# Changing a minibinder against a GCN5-related N-acetyltransferase

The target is a GCN5-related N-acetyltransferase from Actinomycetes.

Target sequence: MPGLVECSAGLFAEDGGTRDPAGINVNWPREHGPERFRQNLEVPERLTLVAEAEYQIVGHLTAVLSGASPMKPIATATLVSMYVTPERRREQIGARLVAGFMAWAKEQQAHRVDVTAYASNPDAIKFYERHGFAAKSVILEADL

Starting binder: SRSSSLKLIAIIPFEGEDGERAPVHMRISPGSDDEAEAERLLRRVRRRHPLVSPAVLERIRRLYLAIAEALKN

In silico complex, binder last:
Amino acid sequence: MPGLVECSAGLFAEDGGTRDPAGINVNWPREHGPERFRQNLEVPERLTLVAEAEYQIVGHLTAVLSGASPMKPIATATLVSMYVTPERRREQIGARLVAGFMAWAKEQQAHRVDVTAYASNPDAIKFYERHGFAAKSVILEADL
Amino acid sequence: SRSSSLKLIAIIPFEGEDGERAPVHMRISPGSDDEAEAERLLRRVRRRHPLVSPAVLERIRRLYLAIAEALKN
């Protein structure tokens, strides 16, 4: 689990920590991640993928399946988090993680997949668009 | 090969016949005989978790093959 915690810490620091510093606890992965990841690895609706190179974790992806309900009659698989260490980017590791996620989502009979990216992160948005995601809604915020 | 330089590991929860839950580490190595690799995985799962149901084993097998196929493209 140490490599998974480090990937999560890298994601929190790089993404939310820079794009929404007041709204994210960048220490959360080290403080609470080990217990949360341990719990999530036993949850049937959740997927954890790790990418390993030369015996080191160099990336991860987590996802969750939300089953159909009377209010929302389709099953949706959500890509919750993904991070590739900076040194290994542009080697298509993210594409492989997403391919694994898509295959998992299909096997779970999800009708739809979704992901959320910060509007200030156009590279992430472009990456997901290359993999078939398209914008559907936006979240608008105002400080008080 | 690509499997020796970069490996994808899926961590899959399952439920045994007695309600036991434990994660399975599925190391995916796409290649010329993915069915043989899936069978090797299932033998390991059965060995570690003797009470795992045949239905769970089949879901693990299908998932391995689906991810392995997706990684070939």

All structures and binding outcomes here are computed predictions, not laboratory measurements.

## Candidate 1: Leu8→Asp + Ala10→Gly + Arg62→Leu

Together, Leu8→Asp + Ala10→Gly + Arg62→Leu are predicted to destabilize the complex severely, leaving no reliable bound structure. In the starting binder, our first reference, Leu8 on the first strand rests against target Ala51 and Leu97, while Ala10 only grazes the target. Arg62, on the second helix, forms a salt bridge with target Glu107. Putting charge into a hydrophobic patch and removing that bridge could both be costly.

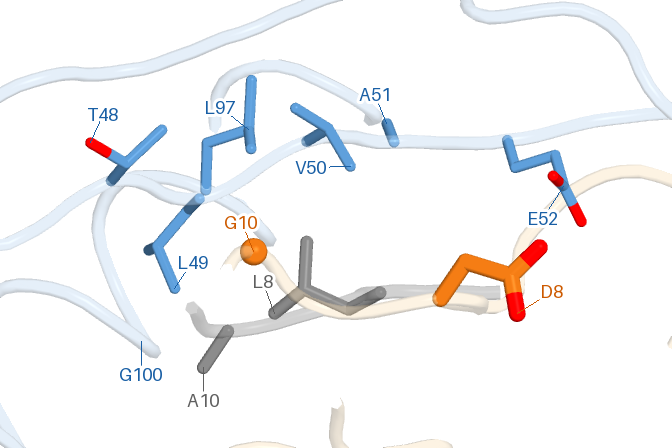
Leu8→Asp and Ala10→Gly, overlaid on the earlier pose near target Leu49, Ala51 and Leu97, with old side chains gray, new ones orange and target residues blue. Dashes in these pictures mark polar contacts in a single prediction; the text follows the consensus of the predictions, so the two can differ.

## Candidate 2: Arg62→Asn + Ala66→His

Predicted affinity decreases with Arg62→Asn + Ala66→His. The short, neutral Asn62 hardly reaches target Glu107. His66 hydrogen-bonds to that glutamate where alanine simply packed, but this apparently cannot replace the salt bridge.

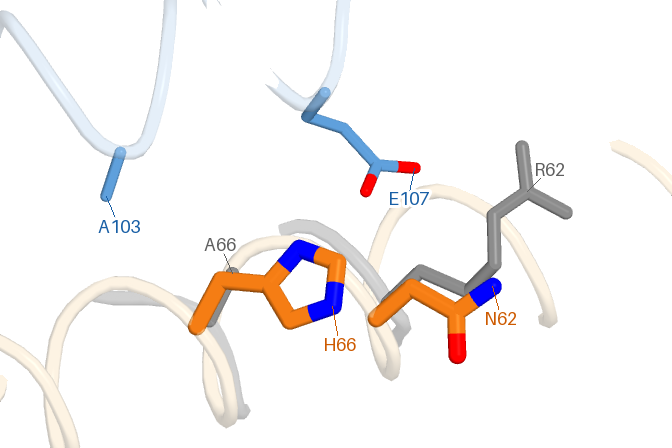
Arg62→Asn and Ala66→His beside target Ala103 and Glu107.

## Candidate 3: Leu8→Glu + Ile11→Leu

Leu8→Glu + Ile11→Leu brings a steep fall in predicted affinity. Leu11 keeps isoleucine's packing on target Leu41 and Thr48 and its backbone hydrogen bond to Thr48, so suspicion falls on position 8. Glu8 trades hydrophobic packing for a salt bridge with target Arg96, and binder Leu6 loses contact with that arginine.

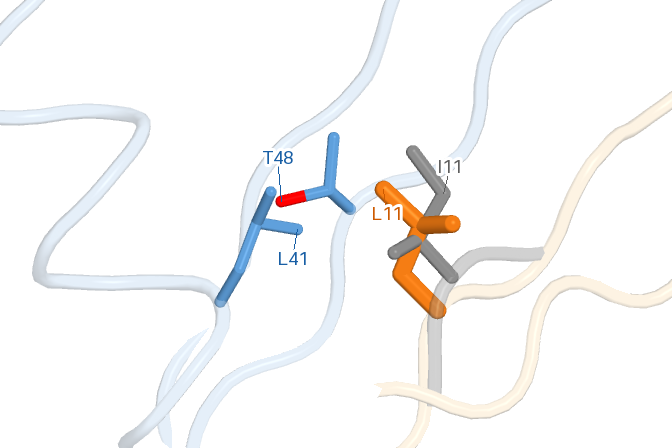
Ile11→Leu against target Leu41 and Thr48.

## Candidate 4: Leu6→Phe + Lys7→Asp

Leu6→Phe + Lys7→Asp is predicted to stabilize the complex. In the loop before the first strand, Phe6 keeps leucine's contacts with target Ile93 and Arg96 and also reaches Ala51. Asp7 preserves the backbone hydrogen bond to target Glu52, although it brings like charges together, and binder Ile67 leaves target Gly100. The larger ring is a plausible source of the gain, but neither change is tested alone. This candidate becomes the reference.

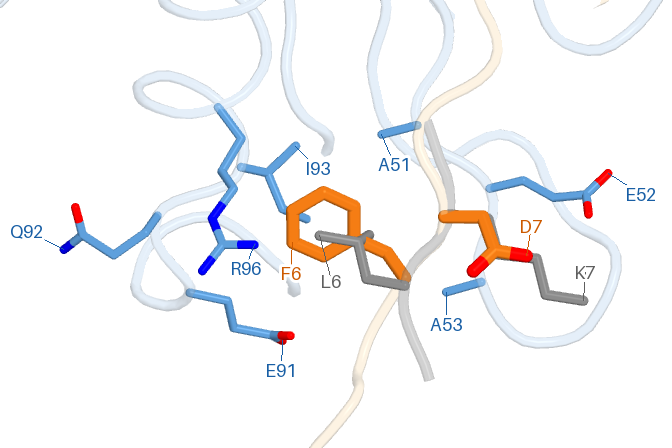
Leu6→Phe and Lys7→Asp near target Ala51, Glu52, Ile93 and Arg96.

## Candidate 5: Leu8→Ala + Arg21→Tyr

With Leu8→Ala + Arg21→Tyr, predicted affinity drops. Alanine is too short to reach target Leu97 as leucine did. On the second strand, Tyr21 still touches target Pro44 but loses arginine's packing and hydrogen bond to the Glu42 backbone. Either loss could matter.

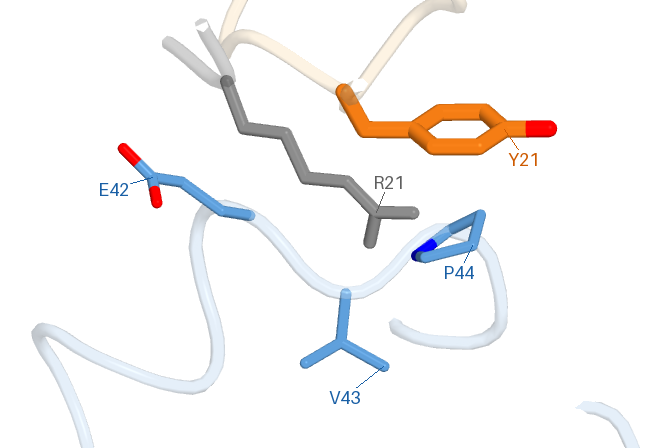
Arg21→Tyr beside target Glu42, Val43 and Pro44.

## Candidate 6: Ile11→Val + Arg62→Phe

The pair Ile11→Val + Arg62→Phe is predicted to destabilize the complex. The smaller Val11 retains its backbone bond and its contact with target Leu41, but no longer packs against Thr48. Phe62 has no charge to offer target Glu107 and only brushes it.

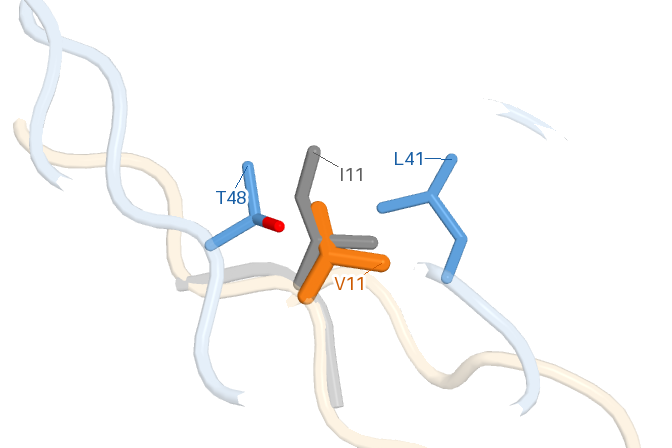
Ile11→Val next to target Leu41 and Thr48.

## Candidate 7: Ile11→Asn + Pro13→Tyr

Predicted affinity falls for Ile11→Asn + Pro13→Tyr. Polar Asn11 loses side-chain packing on target Thr48, as valine did, while Tyr13 covers the same target residues as proline, Glu42 through Pro44. Contacts shift elsewhere too: binder Ile12 reaches target Leu47 and Trp104, Leu8 leaves target Leu97, and Arg59 replaces Arg62 in the bridge to target Glu107. No single cause stands out.

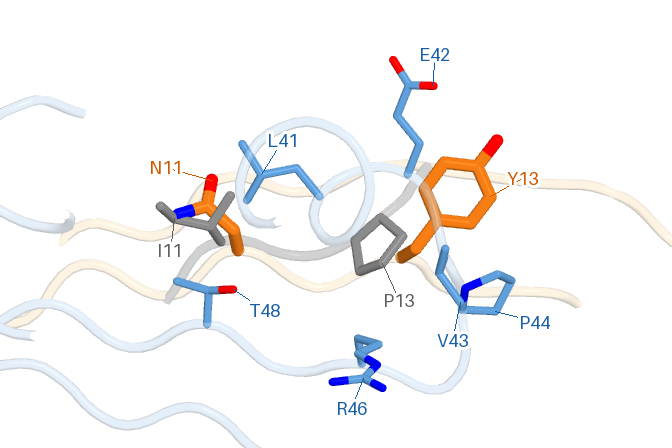
Ile11→Asn and Pro13→Tyr near target Leu41, Glu42, Pro44 and Thr48.

## Candidate 8: Ala10→Glu + Leu63→Thr + Ala66→Ile

The modelled complex is greatly destabilized by Ala10→Glu + Leu63→Thr + Ala66→Ile, and no dependable binding arrangement emerges. In the reference, Ala10 sits near target Leu49, a poor neighbor for a charge. Leu63 lies against target Trp104 and Glu107, and Ala66 against Glu107. Both helix replacements are β-branched, which helices disfavor, so several explanations are possible.

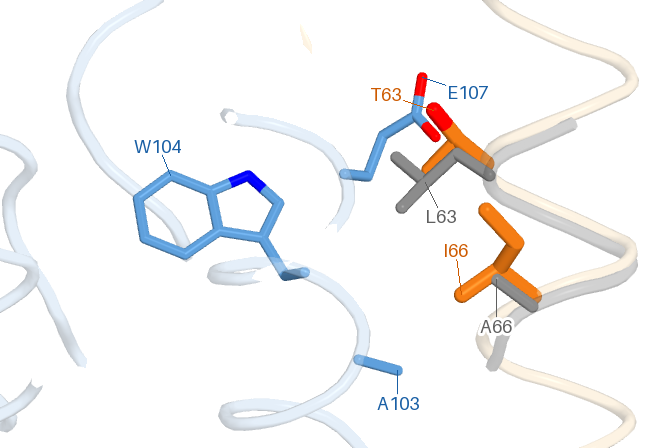
Leu63→Thr and Ala66→Ile by target Ala103, Trp104 and Glu107.

## Candidate 9: Ala10→Leu + Arg27→Gln + Leu71→Phe

Ala10→Leu + Arg27→Gln + Leu71→Phe sharply decreases predicted affinity. Leu10 gains packing on target Leu47 and Leu49, and Phe71, on the second helix, adds target Ala99 to its Arg96 contact. On the second strand, however, Gln27 gives up arginine's salt bridge with target Glu52. That loss may outweigh the new contacts, or the bulkier residues may crowd the interface.

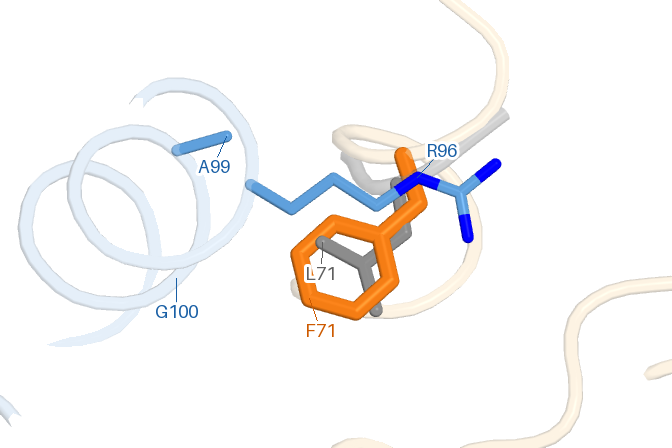
Leu71→Phe near target Arg96, Ala99 and Gly100.

## Candidate 10: Asp7→Lys + Pro13→Phe + Arg21→His

Asp7→Lys + Pro13→Phe + Arg21→His is predicted to destabilize the complex. Lys7 removes the like-charge pairing with target Glu52, but Phe13 leaves target Val43 and Pro44 for Leu41, and His21 loses the hydrogen bond to target Glu42. Binder Ile9 also stops packing on target Val50. A poorer fit around the target's Pro44 loop may contribute.

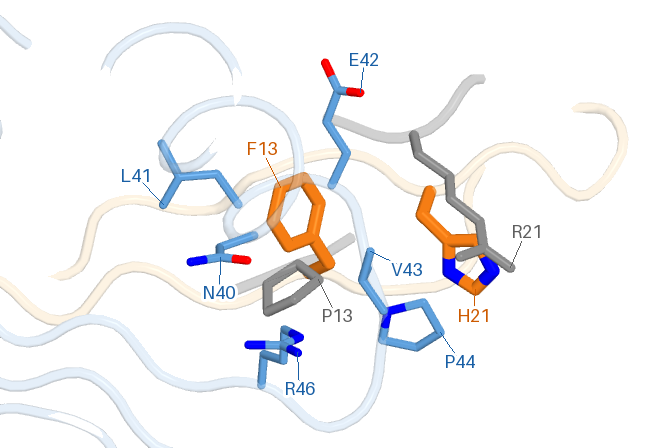
Pro13→Phe and Arg21→His around target Leu41, Glu42, Val43 and Pro44.

## Candidate 11: Leu8→Ile + Ile11→Leu + Pro13→Met

Predicted affinity increases with Leu8→Ile + Ile11→Leu + Pro13→Met. Ile8 touches target Ala51 as well as Leu97, while binder Phe6 releases Ala51. Leu11 preserves isoleucine's contacts, and the flexible Met13 keeps target Glu42 and Pro44 but drops Val43. Binder Ile12 and Glu15 now pack on target Leu47 and Pro44, respectively. The strand seems better seated overall, though no one change can take the credit. All three carry forward into the new reference.

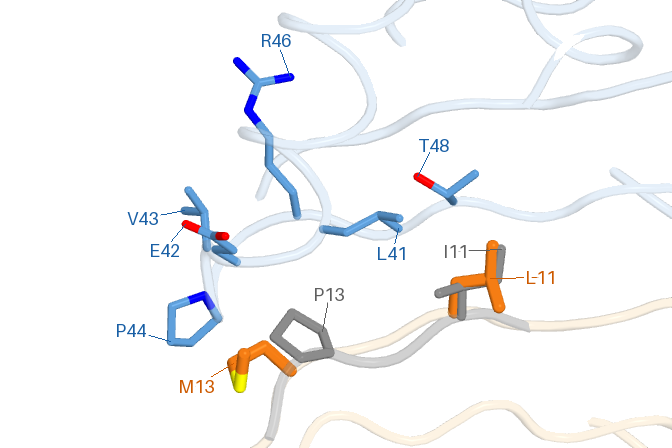
Ile11→Leu and Pro13→Met along target Leu41, Glu42, Pro44 and Thr48.

## Candidate 12: Ala10→Pro + Leu11→Phe + Ile12→Met

Ala10→Pro + Leu11→Phe + Ile12→Met leaves predicted affinity essentially unchanged. Pro10 settles against target Leu49, Phe11 swaps packing on target Thr48 for Val50, and Met12 moves from target Leu47 to Trp104. These largely hydrophobic exchanges may balance out. The reference stays.

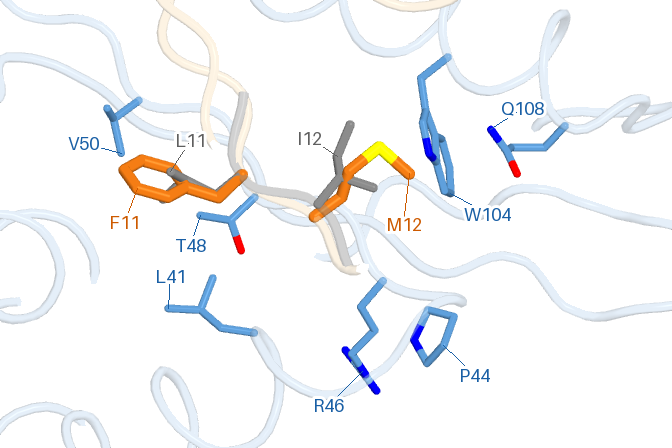
Leu11→Phe and Ile12→Met with target Leu41, Thr48, Val50 and Trp104.

## Candidate 13: Arg21→Gln + Leu63→His + Leu71→Met

Predicted stability holds steady under Arg21→Gln + Leu63→His + Leu71→Met. Gln21 loses the hydrogen bond to target Glu42, suggesting that bond is dispensable here. His63 leaves target Trp104 but hydrogen-bonds to Gln108, and binder Ile12 picks up the tryptophan. Met71 stays on target Arg96 and adds a backbone hydrogen bond.

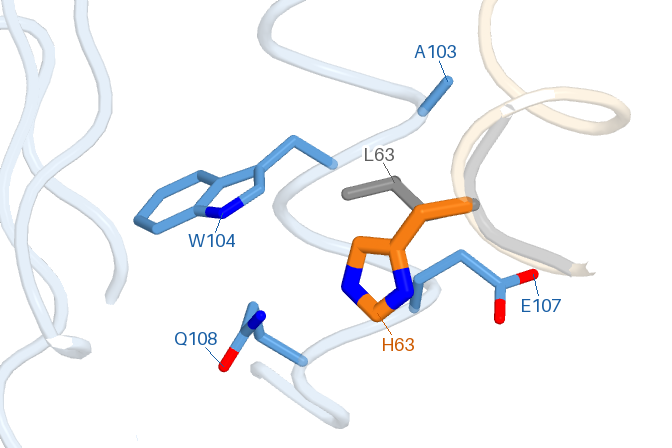
Leu63→His near target Trp104, Glu107 and Gln108.

## Candidate 14: Phe6→Leu + Asp7→Gly + Ala10→Gly

Phe6→Leu + Asp7→Gly + Ala10→Gly makes little difference to predicted affinity. Leu6 covers target Ala51, Ile93 and Arg96, so a ring is not essential, although binder Ile8 loses target Leu97. Gly7 keeps the backbone bond to target Glu52 without the charge repulsion. Gly10, like alanine, makes only glancing contact, and its tolerance here points to the other changes in candidate 1.

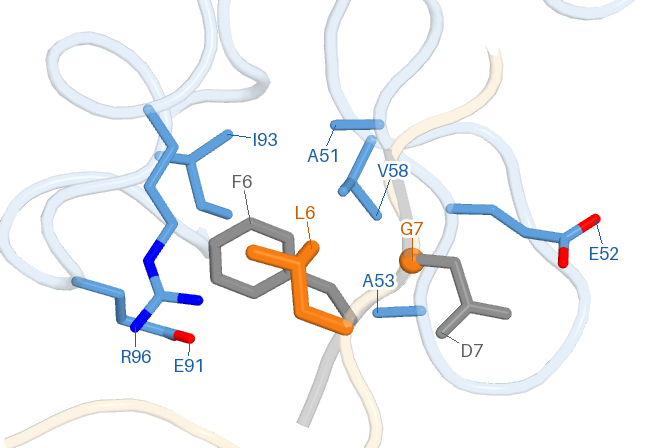
Phe6→Leu and Asp7→Gly by target Ala51, Glu52, Ile93 and Arg96.

## Candidate 15: Ser1→Thr + Ile9→Glu + Ile12→Val

The complex is predicted to be about as stable with Ser1→Thr + Ile9→Glu + Ile12→Val. Position 1 makes no lasting contact either way, and Val12 largely withdraws from target Leu47. Glu9 loses packing on target Val50 and puts a negative charge near Glu52, yet keeps its backbone bond to Val50, which may matter more.

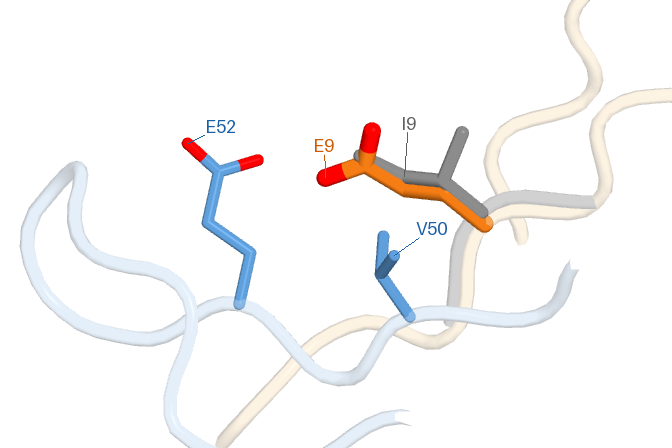
Ile9→Glu beside target Val50 and Glu52.

## Candidate 16: Phe6→Ile + Asp7→Gln + Arg21→Asn

Predicted affinity barely moves with Phe6→Ile + Asp7→Gln + Arg21→Asn. Ile6 retains target Ile93 and Arg96, adding contact with Glu91 and a backbone bond to Arg96. Neutral Gln7 maintains the backbone pairing with target Glu52. Asn21 lets go of the target altogether, at no evident net cost.

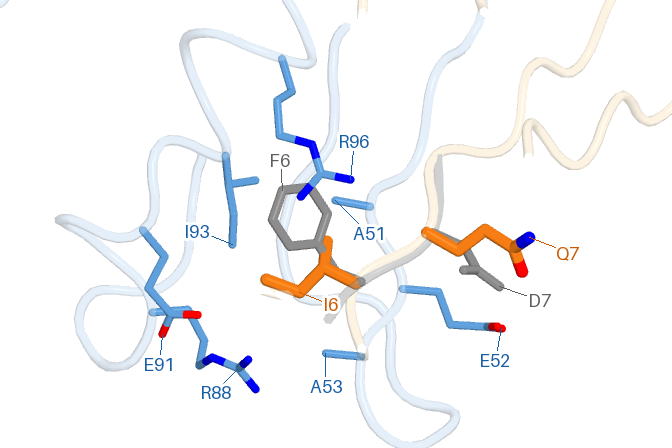
Phe6→Ile and Asp7→Gln near target Glu52, Glu91, Ile93 and Arg96.

## The final design

Candidate 11 is the best overall, with a confidently modelled interface and higher predicted affinity than the start. It carries Leu6→Phe + Lys7→Asp + Leu8→Ile + Ile11→Leu + Pro13→Met.

Final binder: SRSSSFDIIALIMFEGEDGERAPVHMRISPGSDDEAEAERLLRRVRRRHPLVSPAVLERIRRLYLAIAEALKN

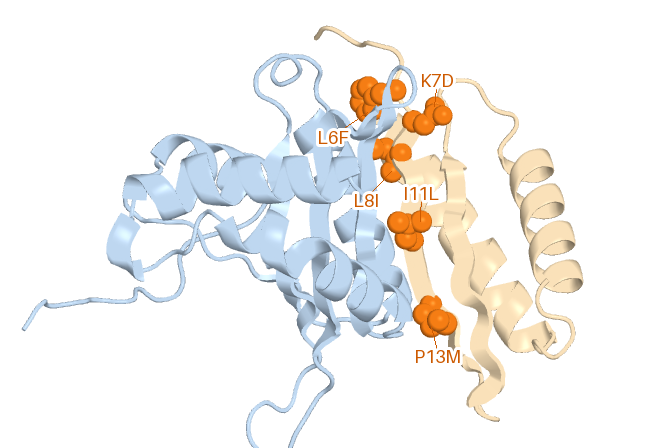
The whole final complex, with the target pale blue, the binder pale orange and side chains that differ from the start as orange spheres.

## What this target wants

The predictions favor a binder strand that pairs with the target's own, through backbone bonds from binder positions 7, 9 and 11 to target Glu52, Val50 and Thr48. Side chains at 7 and 9 can vary. Position 8 appears to need a hydrophobe such as isoleucine or leucine, facing target Ala51 and Leu97. Phenylalanine, leucine or isoleucine suits position 6, against target Ile93 and Arg96. Position 11 favors a similarly large hydrophobe on target Leu41, and methionine fits at 13, by target Pro44.

Around that strand, the predictions favor keeping Arg27 and Arg62 for their salt bridges to target Glu52 and Glu107. Binder Leu63, Ala66, Ala70 and Leu71 lie along the target helix from Arg96 to Glu107, with some freedom at 63 and 71.

Avoid acidic residues or alanine at 8, glutamate or leucine at 10, valine or asparagine at 11, aromatics at 13, and the combination of Thr63 with Ile66. Each appears only in candidates with lower predicted affinity, though always alongside other changes.